# Fitting a minibinder to a YhcH/YjgK/YiaL family protein

The target is a YhcH/YjgK/YiaL family protein from a Planctomycetota bacterium, possibly a single domain of it. The site spans strands and loops that offer exposed backbone, hydrophobic patches and charged side chains.

Target sequence: MILSTLADAHRSAGLHPLFPTVFAWLAAPPALPDGRHALAGDQLAVIVESGVTLPRSAKRLESHRRFIDIQVAVAGGEVMDWAPLAGLAEHTPYHAERDVGFWHDPSNLASVQVRPGWFTIFWPEDAHRPGLHLGSDPAAYRKLVFKIAI

Starting binder, with 66 residues and three helices: QERSEWEQQYDRNFSPSRVNAAYYLREAERRRANGLDGATTRKIRRALRELLEMTGDPELAELVRQ

The predicted pose of the binder on its target:
């Protein structure tokens, strides 16, 4: 997994052929409604997501198999939990149509804060739980979730 | 209304804002029914107003009014 800022996005751009396209798009993003928008056929999409943060008890660790996530904070902030996928106990089997599986928490995991202008990158080996409170209070957020084909 | 747990966690065919708003409206109702702290309910309503301002979604506005 990667946690970085848009100012330092060049450090990550060489990790996938479509990452330069993502970061170029972010330099002048069009106004788009919430939802999924195709950017390059079935290879690249952006999800515009607005939500309210949830407590950790309301969410499970998730993973994806077909797509890499780049999640860019635009407004508000969130905590994301992270663990390596290897060795996690399966909670919910992988659902191919939605490209998601859910996992039980390990005894240890990492947590990061993500604030406007920051981004995370999650590969299939990165189990993650986004959208958590920064403190104890619910807060609204807006983010972009890019889905990049493996 | 009997969505599976993974569907509730991953409701992506609707705005995630509506799923999270519904969660907090139920929490606020539960707290009110039990006579619990008004400060938490005010924080919930503030977060829902912020969400409405971000989206401008008329269906979300109707949900929050209830």
């Amino acid at each position: 997994m990667i946690l970085s800022t848009l100012a330092d996005a060049h450090r990550s751009a060489g990790l996938h052929p479509l990452f330069p396209t993502v970061f170029a798009w972010l330099a002048a993003p069009p106004a788009l409604p919430d939802g999924r928008h195709a950017l390059a056929g079935d290879q690249l999409a952006v999800i515009v997501e607005s939500g309210v943060t949830l407590p950790r008890s309301a969410k499970r660790l998730e993973s994806h198999r077909r797509f890499i996530d780049i999640q860019v904070a635009v407004a508000g902030g969130e905590v994301m939990d992270w663990a390596p996928l290897a060795g996690l106990a399966e909670h919910t089997p992988y659902h191919a149509e939605r490209d998601v599986g859910f996992w039980h928490d390990p005894s240890n995991l990492a947590s990061v804060q993500v604030r406007p202008g920051w981004f995370t990158i999650f590969w299939p080996e990165d189990a993650h739980r986004p959208g958590l409170h920064l403190g104890s209070d619910p807060a609204a957020y807006r983010k972009l979730v890019f889905k990049i084909a493996i | 209304q009997e969505r599976s747990e993974w569907e509730q966690q991953y409701d992506r065919n609707f705005s995630p804002s509506r799923v999270n708003a519904a969660y907090y409206l139920r929490e606020a109702e539960r707290r009110r029914a039990n006579g619990l702290d008004g400060a938490t309910t005010r924080k919930i309503r503030r977060a829902l107003r912020e969400l409405l301002e971000m989206t401008g979604d008329p269906e979300l506005a109707e949900l929050v009014r209830q």

All structures and binding effects here are computed estimates that only experiments could confirm. Each round makes substitutions in the current lead, the best design so far. Residues belong to the binder unless assigned to the target.

## Helix 2 and its neighbors

Round 1 tries p.Asn20Ser. In helix 2, Asn20 hydrogen-bonds to the backbone of target Val52 and rests against target Leu54. All told, the variant is predicted to bind much more strongly, and it becomes the current lead. Serine keeps the hydrogen bond and now nestles against target Val52, so its shorter side chain probably lets the helix sit closer.

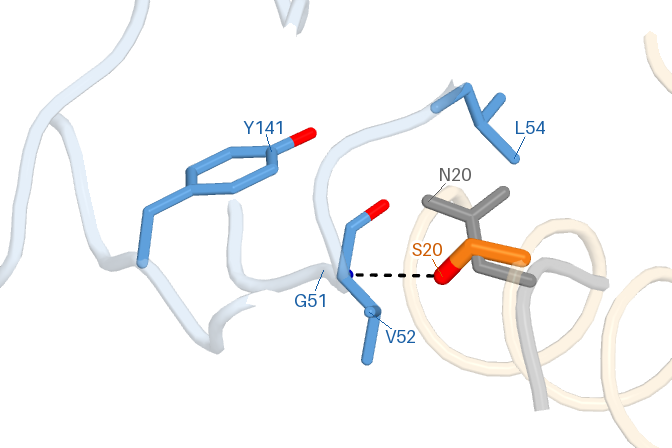
p.Asn20Ser, with the old side chain gray, the new one orange, and target Gly51, Val52, Leu54 and Tyr141 blue. In every panel, a dashed line is a polar contact in that particular model; some don't hold up in repeat predictions, and the text doesn't count them.

Round 2 combines p.Arg3Ala and p.Asp11Leu in helix 1 with p.Glu50Ala in helix 3. Arg3 has no stable partner, Asp11 makes a backbone hydrogen bond to target Arg98, and Glu50 grazes target Ala139 and Ala140. The variant's affinity is estimated to be close to that of the current lead, which stays. Ala3 meets target Ala58 and Leu11 adds packing against target Arg98 and Phe102, but Ala47 loses target Ala139, perhaps offsetting these gains.

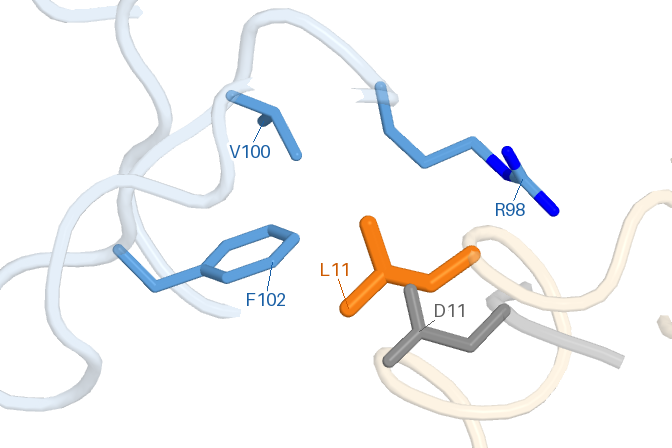
p.Asp11Leu beside target Arg98, Val100 and Phe102.

Round 3 joins p.Asp11Leu with p.Glu2Pro and p.Tyr24Trp. Asp11 has its bond to target Arg98, and Glu2 has no lasting contact. Tyr24, in helix 2, lies against target Val52, Thr53, Leu54 and Pro138, hydrogen-bonding to the threonine's backbone. For this trio, the model expects binding to rise, and all three carry forward.

Trp24 keeps that bond and also reaches target Pro55 and His133. Pro2 makes a backbone hydrogen bond to target Arg60, while Leu11 meets target His95, Arg98 and Phe102. Tryptophan's broader ring plausibly covers its patch better, though its share cannot be separated.

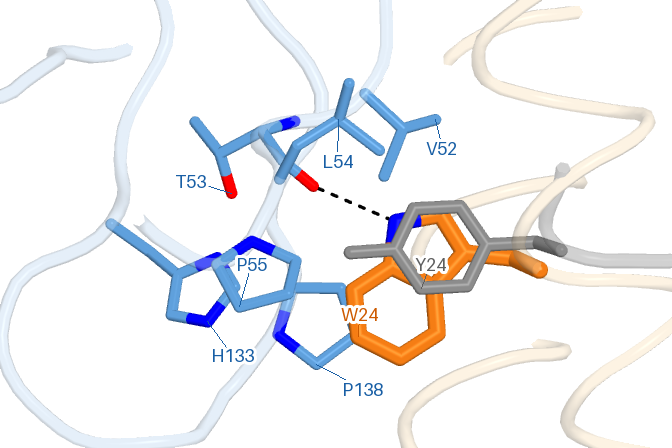
p.Tyr24Trp among target Val52, Thr53, Leu54, Pro55, His133 and Pro138.

Round 4 tests p.Glu7Gln, p.Ile44Gln and p.Met54Ala. Glu7 forms a salt bridge with target Arg60 and touches target Phe102. In helix 3, Ile44 brushes target Pro138, while Met54 lies against target Ala75, Ala140 and Tyr141, with a backbone hydrogen bond to target Arg142. By the model's reckoning, the variant is a far weaker binder than the current lead, and it is dropped. It cannot be placed reliably on the target, so its contacts are unknown. Removing hydrophobic bulk from helix 3 may undermine both fold and interface.

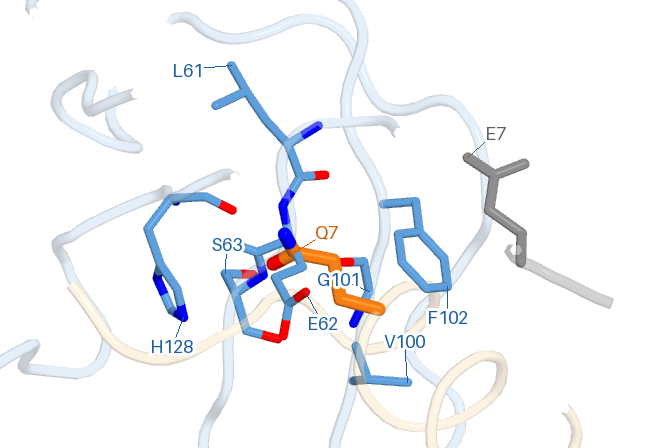
p.Glu7Gln, with the variant overlaid on the earlier design's pose, near target Glu62, Val100 and Phe102.

## Helix 1 and the loop around target Arg60

Round 5 tries p.Glu7Ser alone, replacing the glutamate that touches target Arg60 and Phe102. Next to the current lead, the variant is predicted to bind about equally well, and it is not kept. Serine still meets target Phe102, but the salt bridge and Pro2's bond to target Arg60 disappear. Both seem dispensable in this design.

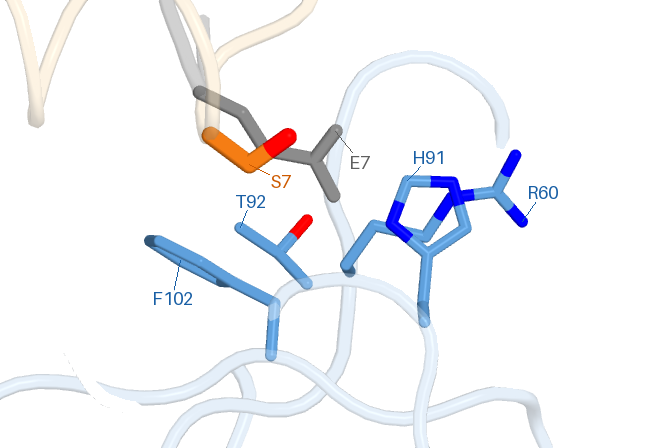
p.Glu7Ser with target Arg60, His91, Thr92 and Phe102.

Round 6 makes p.Arg3Val, where the arginine now leans on target Thr92. All told, the modelled variant binds about as strongly, so the current lead stands. Valine only skims target Arg60, His91 and Thr92. Arg12 gains a backbone hydrogen bond to target Arg98, and Leu11 loses target Phe102. Arg3 apparently contributes little in this arrangement.

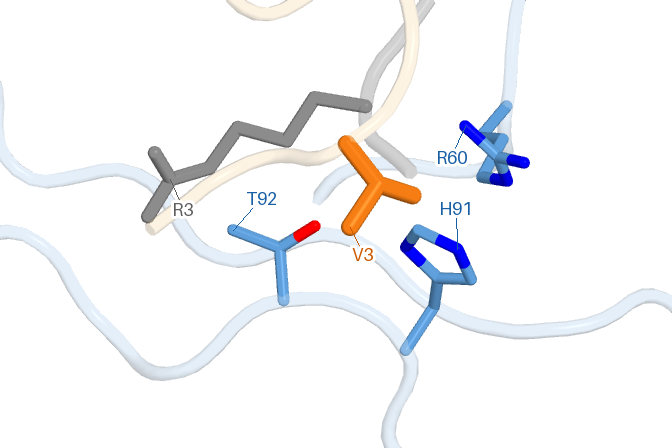
p.Arg3Val near target Arg60, His91 and Thr92.

Round 7 introduces p.Ser4Glu at a serine that just grazes target Ala58. The variant's affinity is estimated to be higher than that of the current lead, which it replaces. Glu4 forms a salt bridge with target Arg60, and Arg3 now hydrogen-bonds to the backbone of target Arg56 and Ser57. Pro2 trades its bond to target Arg60 for contact with target Ala58, and Leu11 loses target Phe102. The new charge pair may settle the helix tip against this loop.

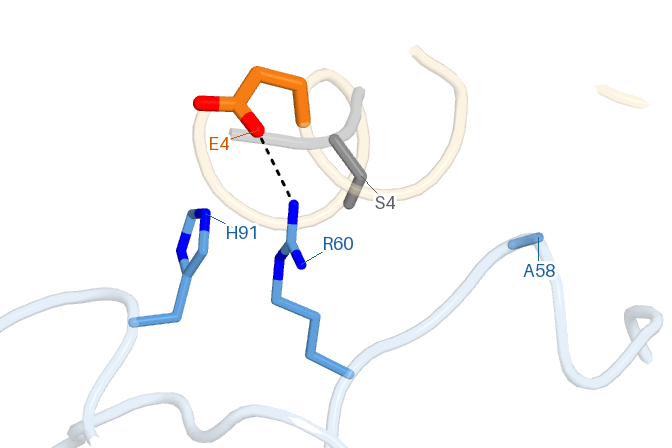
p.Ser4Glu with target Ala58, Arg60 and His91.

Round 8 combines p.Arg3Leu, p.Glu7Gly and p.Leu48Val. Arg3 bonds to the backbone of target Arg56, Ser57 and Lys59 and pairs with target Asp105. Glu7 contacts target Arg60, Thr92 and Phe102, and Leu48 brushes target Val52. For this set, the model expects binding to fall, and it is discarded. Leu3 finds no stable partner, Gly7 scarcely reaches target Phe102, and Val48 remains peripheral. Losing arginine's polar network could be responsible, as could glycine's tendency to loosen helices.

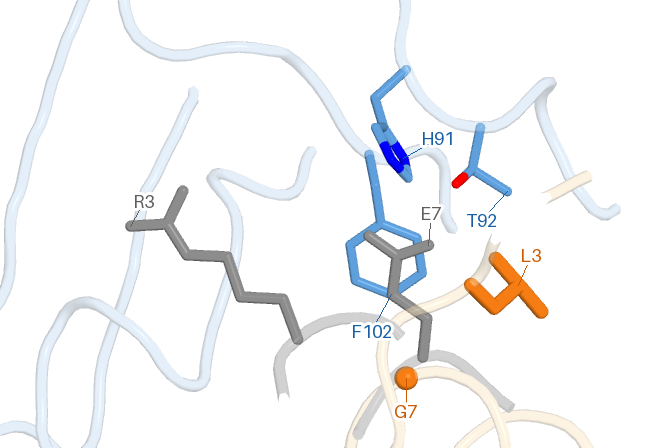
p.Arg3Leu and p.Glu7Gly, with the old binder overlaid on the new pose, near target His91, Thr92 and Phe102.

## Around the target strand from Glu49 to Val52

Round 9 brings p.Glu4Lys, p.Tyr10Gln and p.Ser20Arg. Glu4 pairs with target Arg60, Tyr10 hydrogen-bonds to target Glu62 and touches target Val100 and Phe102, and Ser20 bonds to the backbone of target Val52. By the model's reckoning, this is a much weaker binder than the current lead, which stays.

Lys4 and Gln10 hold no lasting contacts. Arg20 lies along the strand without serine's hydrogen bond, close to the positive target Lys59. Charge repulsion at positions 4 and 20 is a plausible cause, though neither is tested alone.

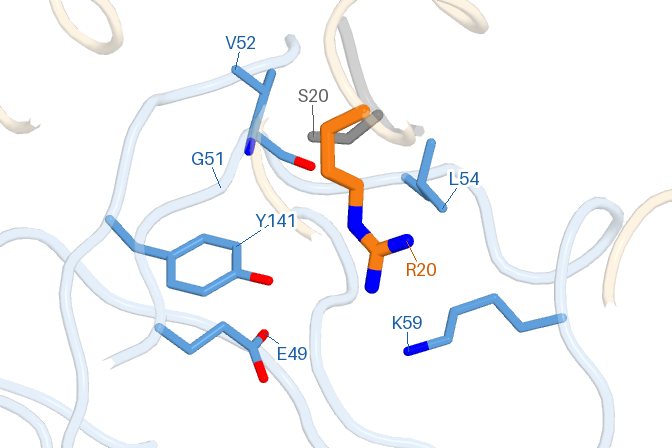
p.Ser20Arg with target Gly51, Val52, Leu54 and Lys59.

Round 10 tests p.Pro2Tyr, p.Ser20Met and p.Tyr23Ile. Pro2 touches target Ala58, Ser20 sits against target Val52 and Leu54, and Tyr23 covers target Leu54, Pro55 and Ala58. Next to the current lead, the variant is expected to bind far worse, and it is set aside. None of the new residues holds a contact, and the binder shifts, bringing Phe14 to target Gly51 and Arg18 to target Asp34. Methionine may be too bulky for serine's spot, though losing the ring of Tyr23 could also matter.

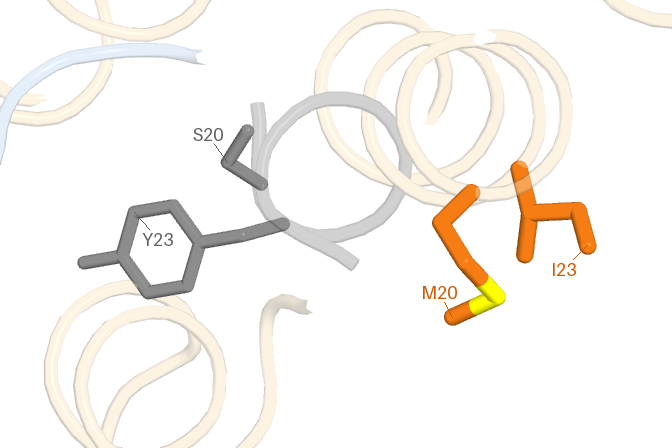
p.Ser20Met and p.Tyr23Ile, with the old binder overlaid on the new pose and no target residue near enough to draw.

Round 11 makes p.Phe14Gln, p.Pro16Tyr and p.Ile44Val. Phe14, in the loop before helix 2, has no stable target partner. Pro16 rests on target Glu49, and Ile44 grazes target Pro138. All told, the variant is computed to bind much more weakly, and it is dropped. The new residues make much the same contacts, while Arg12 loses its bond to target Arg98 and Ser20 loses target Leu54. These changes hardly explain so large a fall; the original residues may help shape the binder.

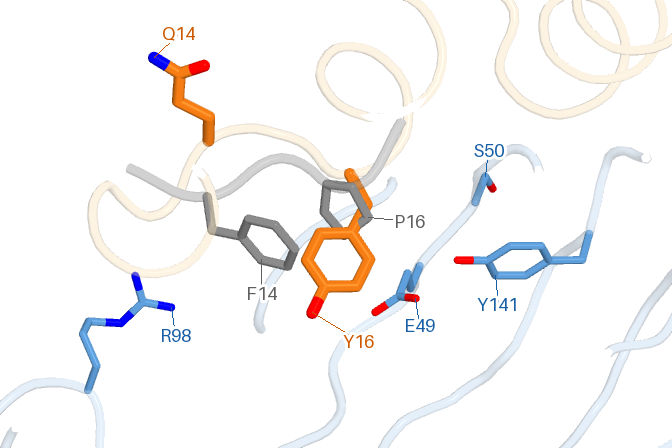
p.Pro16Tyr and p.Phe14Gln with target Glu49, Ser50, Arg98 and Tyr141.

## The flanks: helix 1, its adjoining loop and helix 3

Round 12 tries p.Arg3Ser, replacing the arginine that bonds to the target's loop backbone and pairs with target Asp105. The variant's affinity is estimated to be lower than that of the current lead, so Arg3 stays. Serine hydrogen-bonds to target Arg60 and still touches the loop, but the backbone bonds and salt bridge are gone. Arg3 lacked that network in rounds 2 and 6, which likely explains why it was replaceable then.

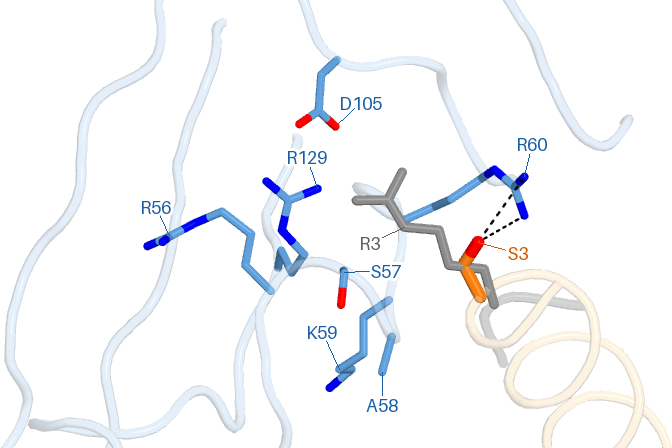
p.Arg3Ser beside target Arg56 through Arg60, Asp105 and Arg129.

Round 13 tests p.Met54Asp. The methionine lies against target Ala140 and Tyr141, with a backbone hydrogen bond to target Arg142. For this substitution, the model expects binding to fall sharply, and it is rejected. Aspartate only brushes target Ser50 and Arg142, forming no salt bridge. A short, charged side chain probably cannot replace the hydrophobic packing, even with an arginine nearby.

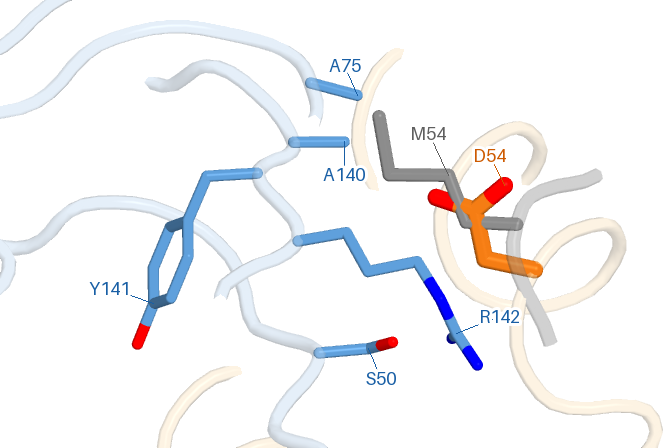
p.Met54Asp with target Ser50, Ala75, Ala140, Tyr141 and Arg142.

Round 14 makes p.Glu50Ile, at a glutamate that just reaches target Ala140. By the model's reckoning, the variant is about as good a binder as the current lead, and it is not adopted. Isoleucine settles against target Ala140, and Met54 gains contact with target Arg142. This spot may be too peripheral for extra packing to count.

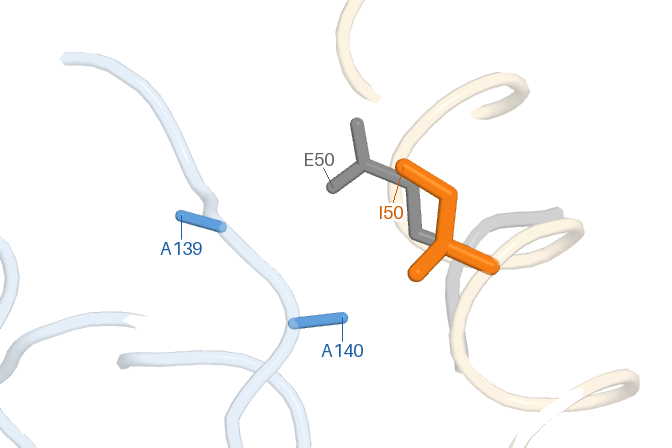
p.Glu50Ile near target Ala139 and Ala140.

Round 15 combines p.Tyr10Gln, p.Phe14Asp and p.Met54Leu. Tyr10 contacts target Glu62, Val100 and Phe102, Phe14 has no regular partner, and Met54 rests on target Ala140 and Tyr141. Next to the current lead, the variant is predicted to bind better, and all three substitutions carry forward.

Gln10 touches target Phe102 and makes a backbone hydrogen bond to target Arg98, while Asp14 remains unengaged. The binder's Leu54 keeps methionine's contacts and adds packing against target Arg142, and Trp6 moves from target Leu54 to target Arg60 and Phe102. The gain could come from leucine's fit, a reseated helix 1, or both.

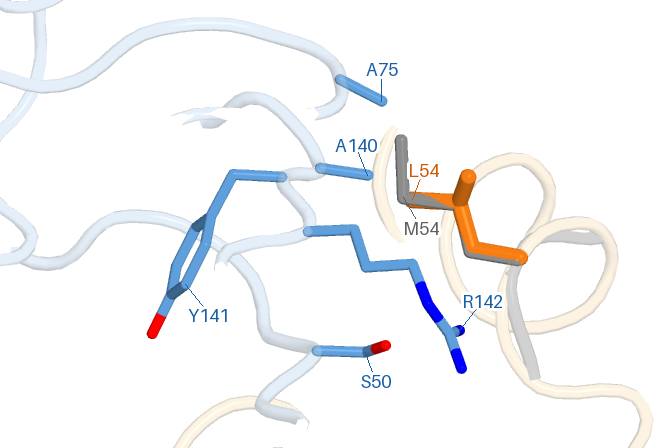
p.Met54Leu among target Ser50, Ala75, Ala140, Tyr141 and Arg142.

Round 16 tries p.Asn13Gly, removing a loop side chain that lies against target Arg98 and hydrogen-bonds to it. All told, predicted binding is essentially unchanged, and Asn13 stays. Glycine makes only glancing contact with that arginine, suggesting that the bond is worth little or that glycine's flexibility compensates.

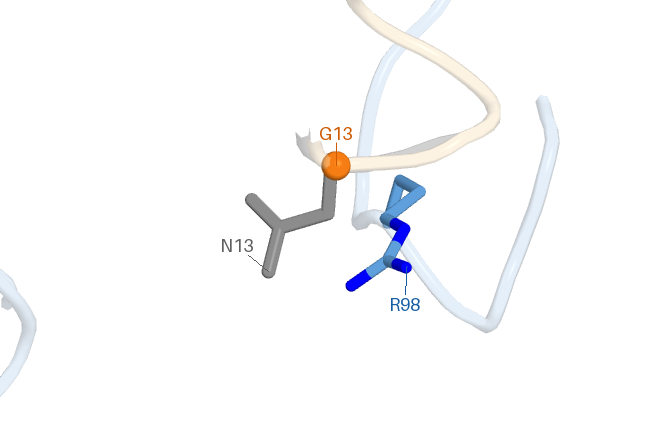
p.Asn13Gly beside target Arg98.

## The whole interface

The best design overall comes from round 15 and is predicted to bind far better than the start. It carries p.Glu2Pro, p.Ser4Glu, p.Tyr10Gln, p.Asp11Leu, p.Phe14Asp, p.Asn20Ser, p.Tyr24Trp and p.Met54Leu.

Final sequence: QPREEWEQQQLRNDSPSRVSAAYWLREAERRRANGLDGATTRKIRRALRELLELTGDPELAELVRQ

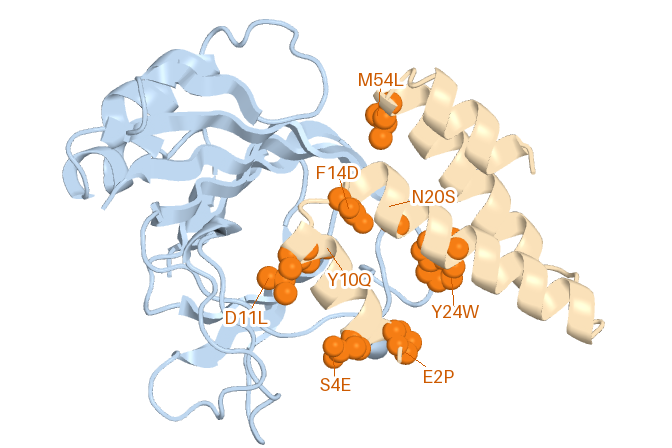
The final complex, with the target pale blue, the binder pale orange, and side chains that differ from the start as orange spheres.

At the center, the predictions favor a small hydrogen-bonding residue at position 20, against the backbone of target Val52. Serine there gives the largest predicted gain, while variants with arginine or methionine, alongside other changes, fare much worse. The favored designs keep Pro16 and place aromatic rings at positions 23 and 24, over target Leu54 and Pro55.

On the flanks, the predictions favor an acidic residue at position 4, facing target Arg60, together with arginine at position 3 to reach the target's loop backbone and Asp105. Position 54 suits a sizeable hydrophobic side chain, leucine or methionine, against target Ala140 and Tyr141. The changes to avoid are aspartate at position 54 and, judging only from combined substitutions, bulk at position 20 and added positive charge near target Lys59 and Arg60.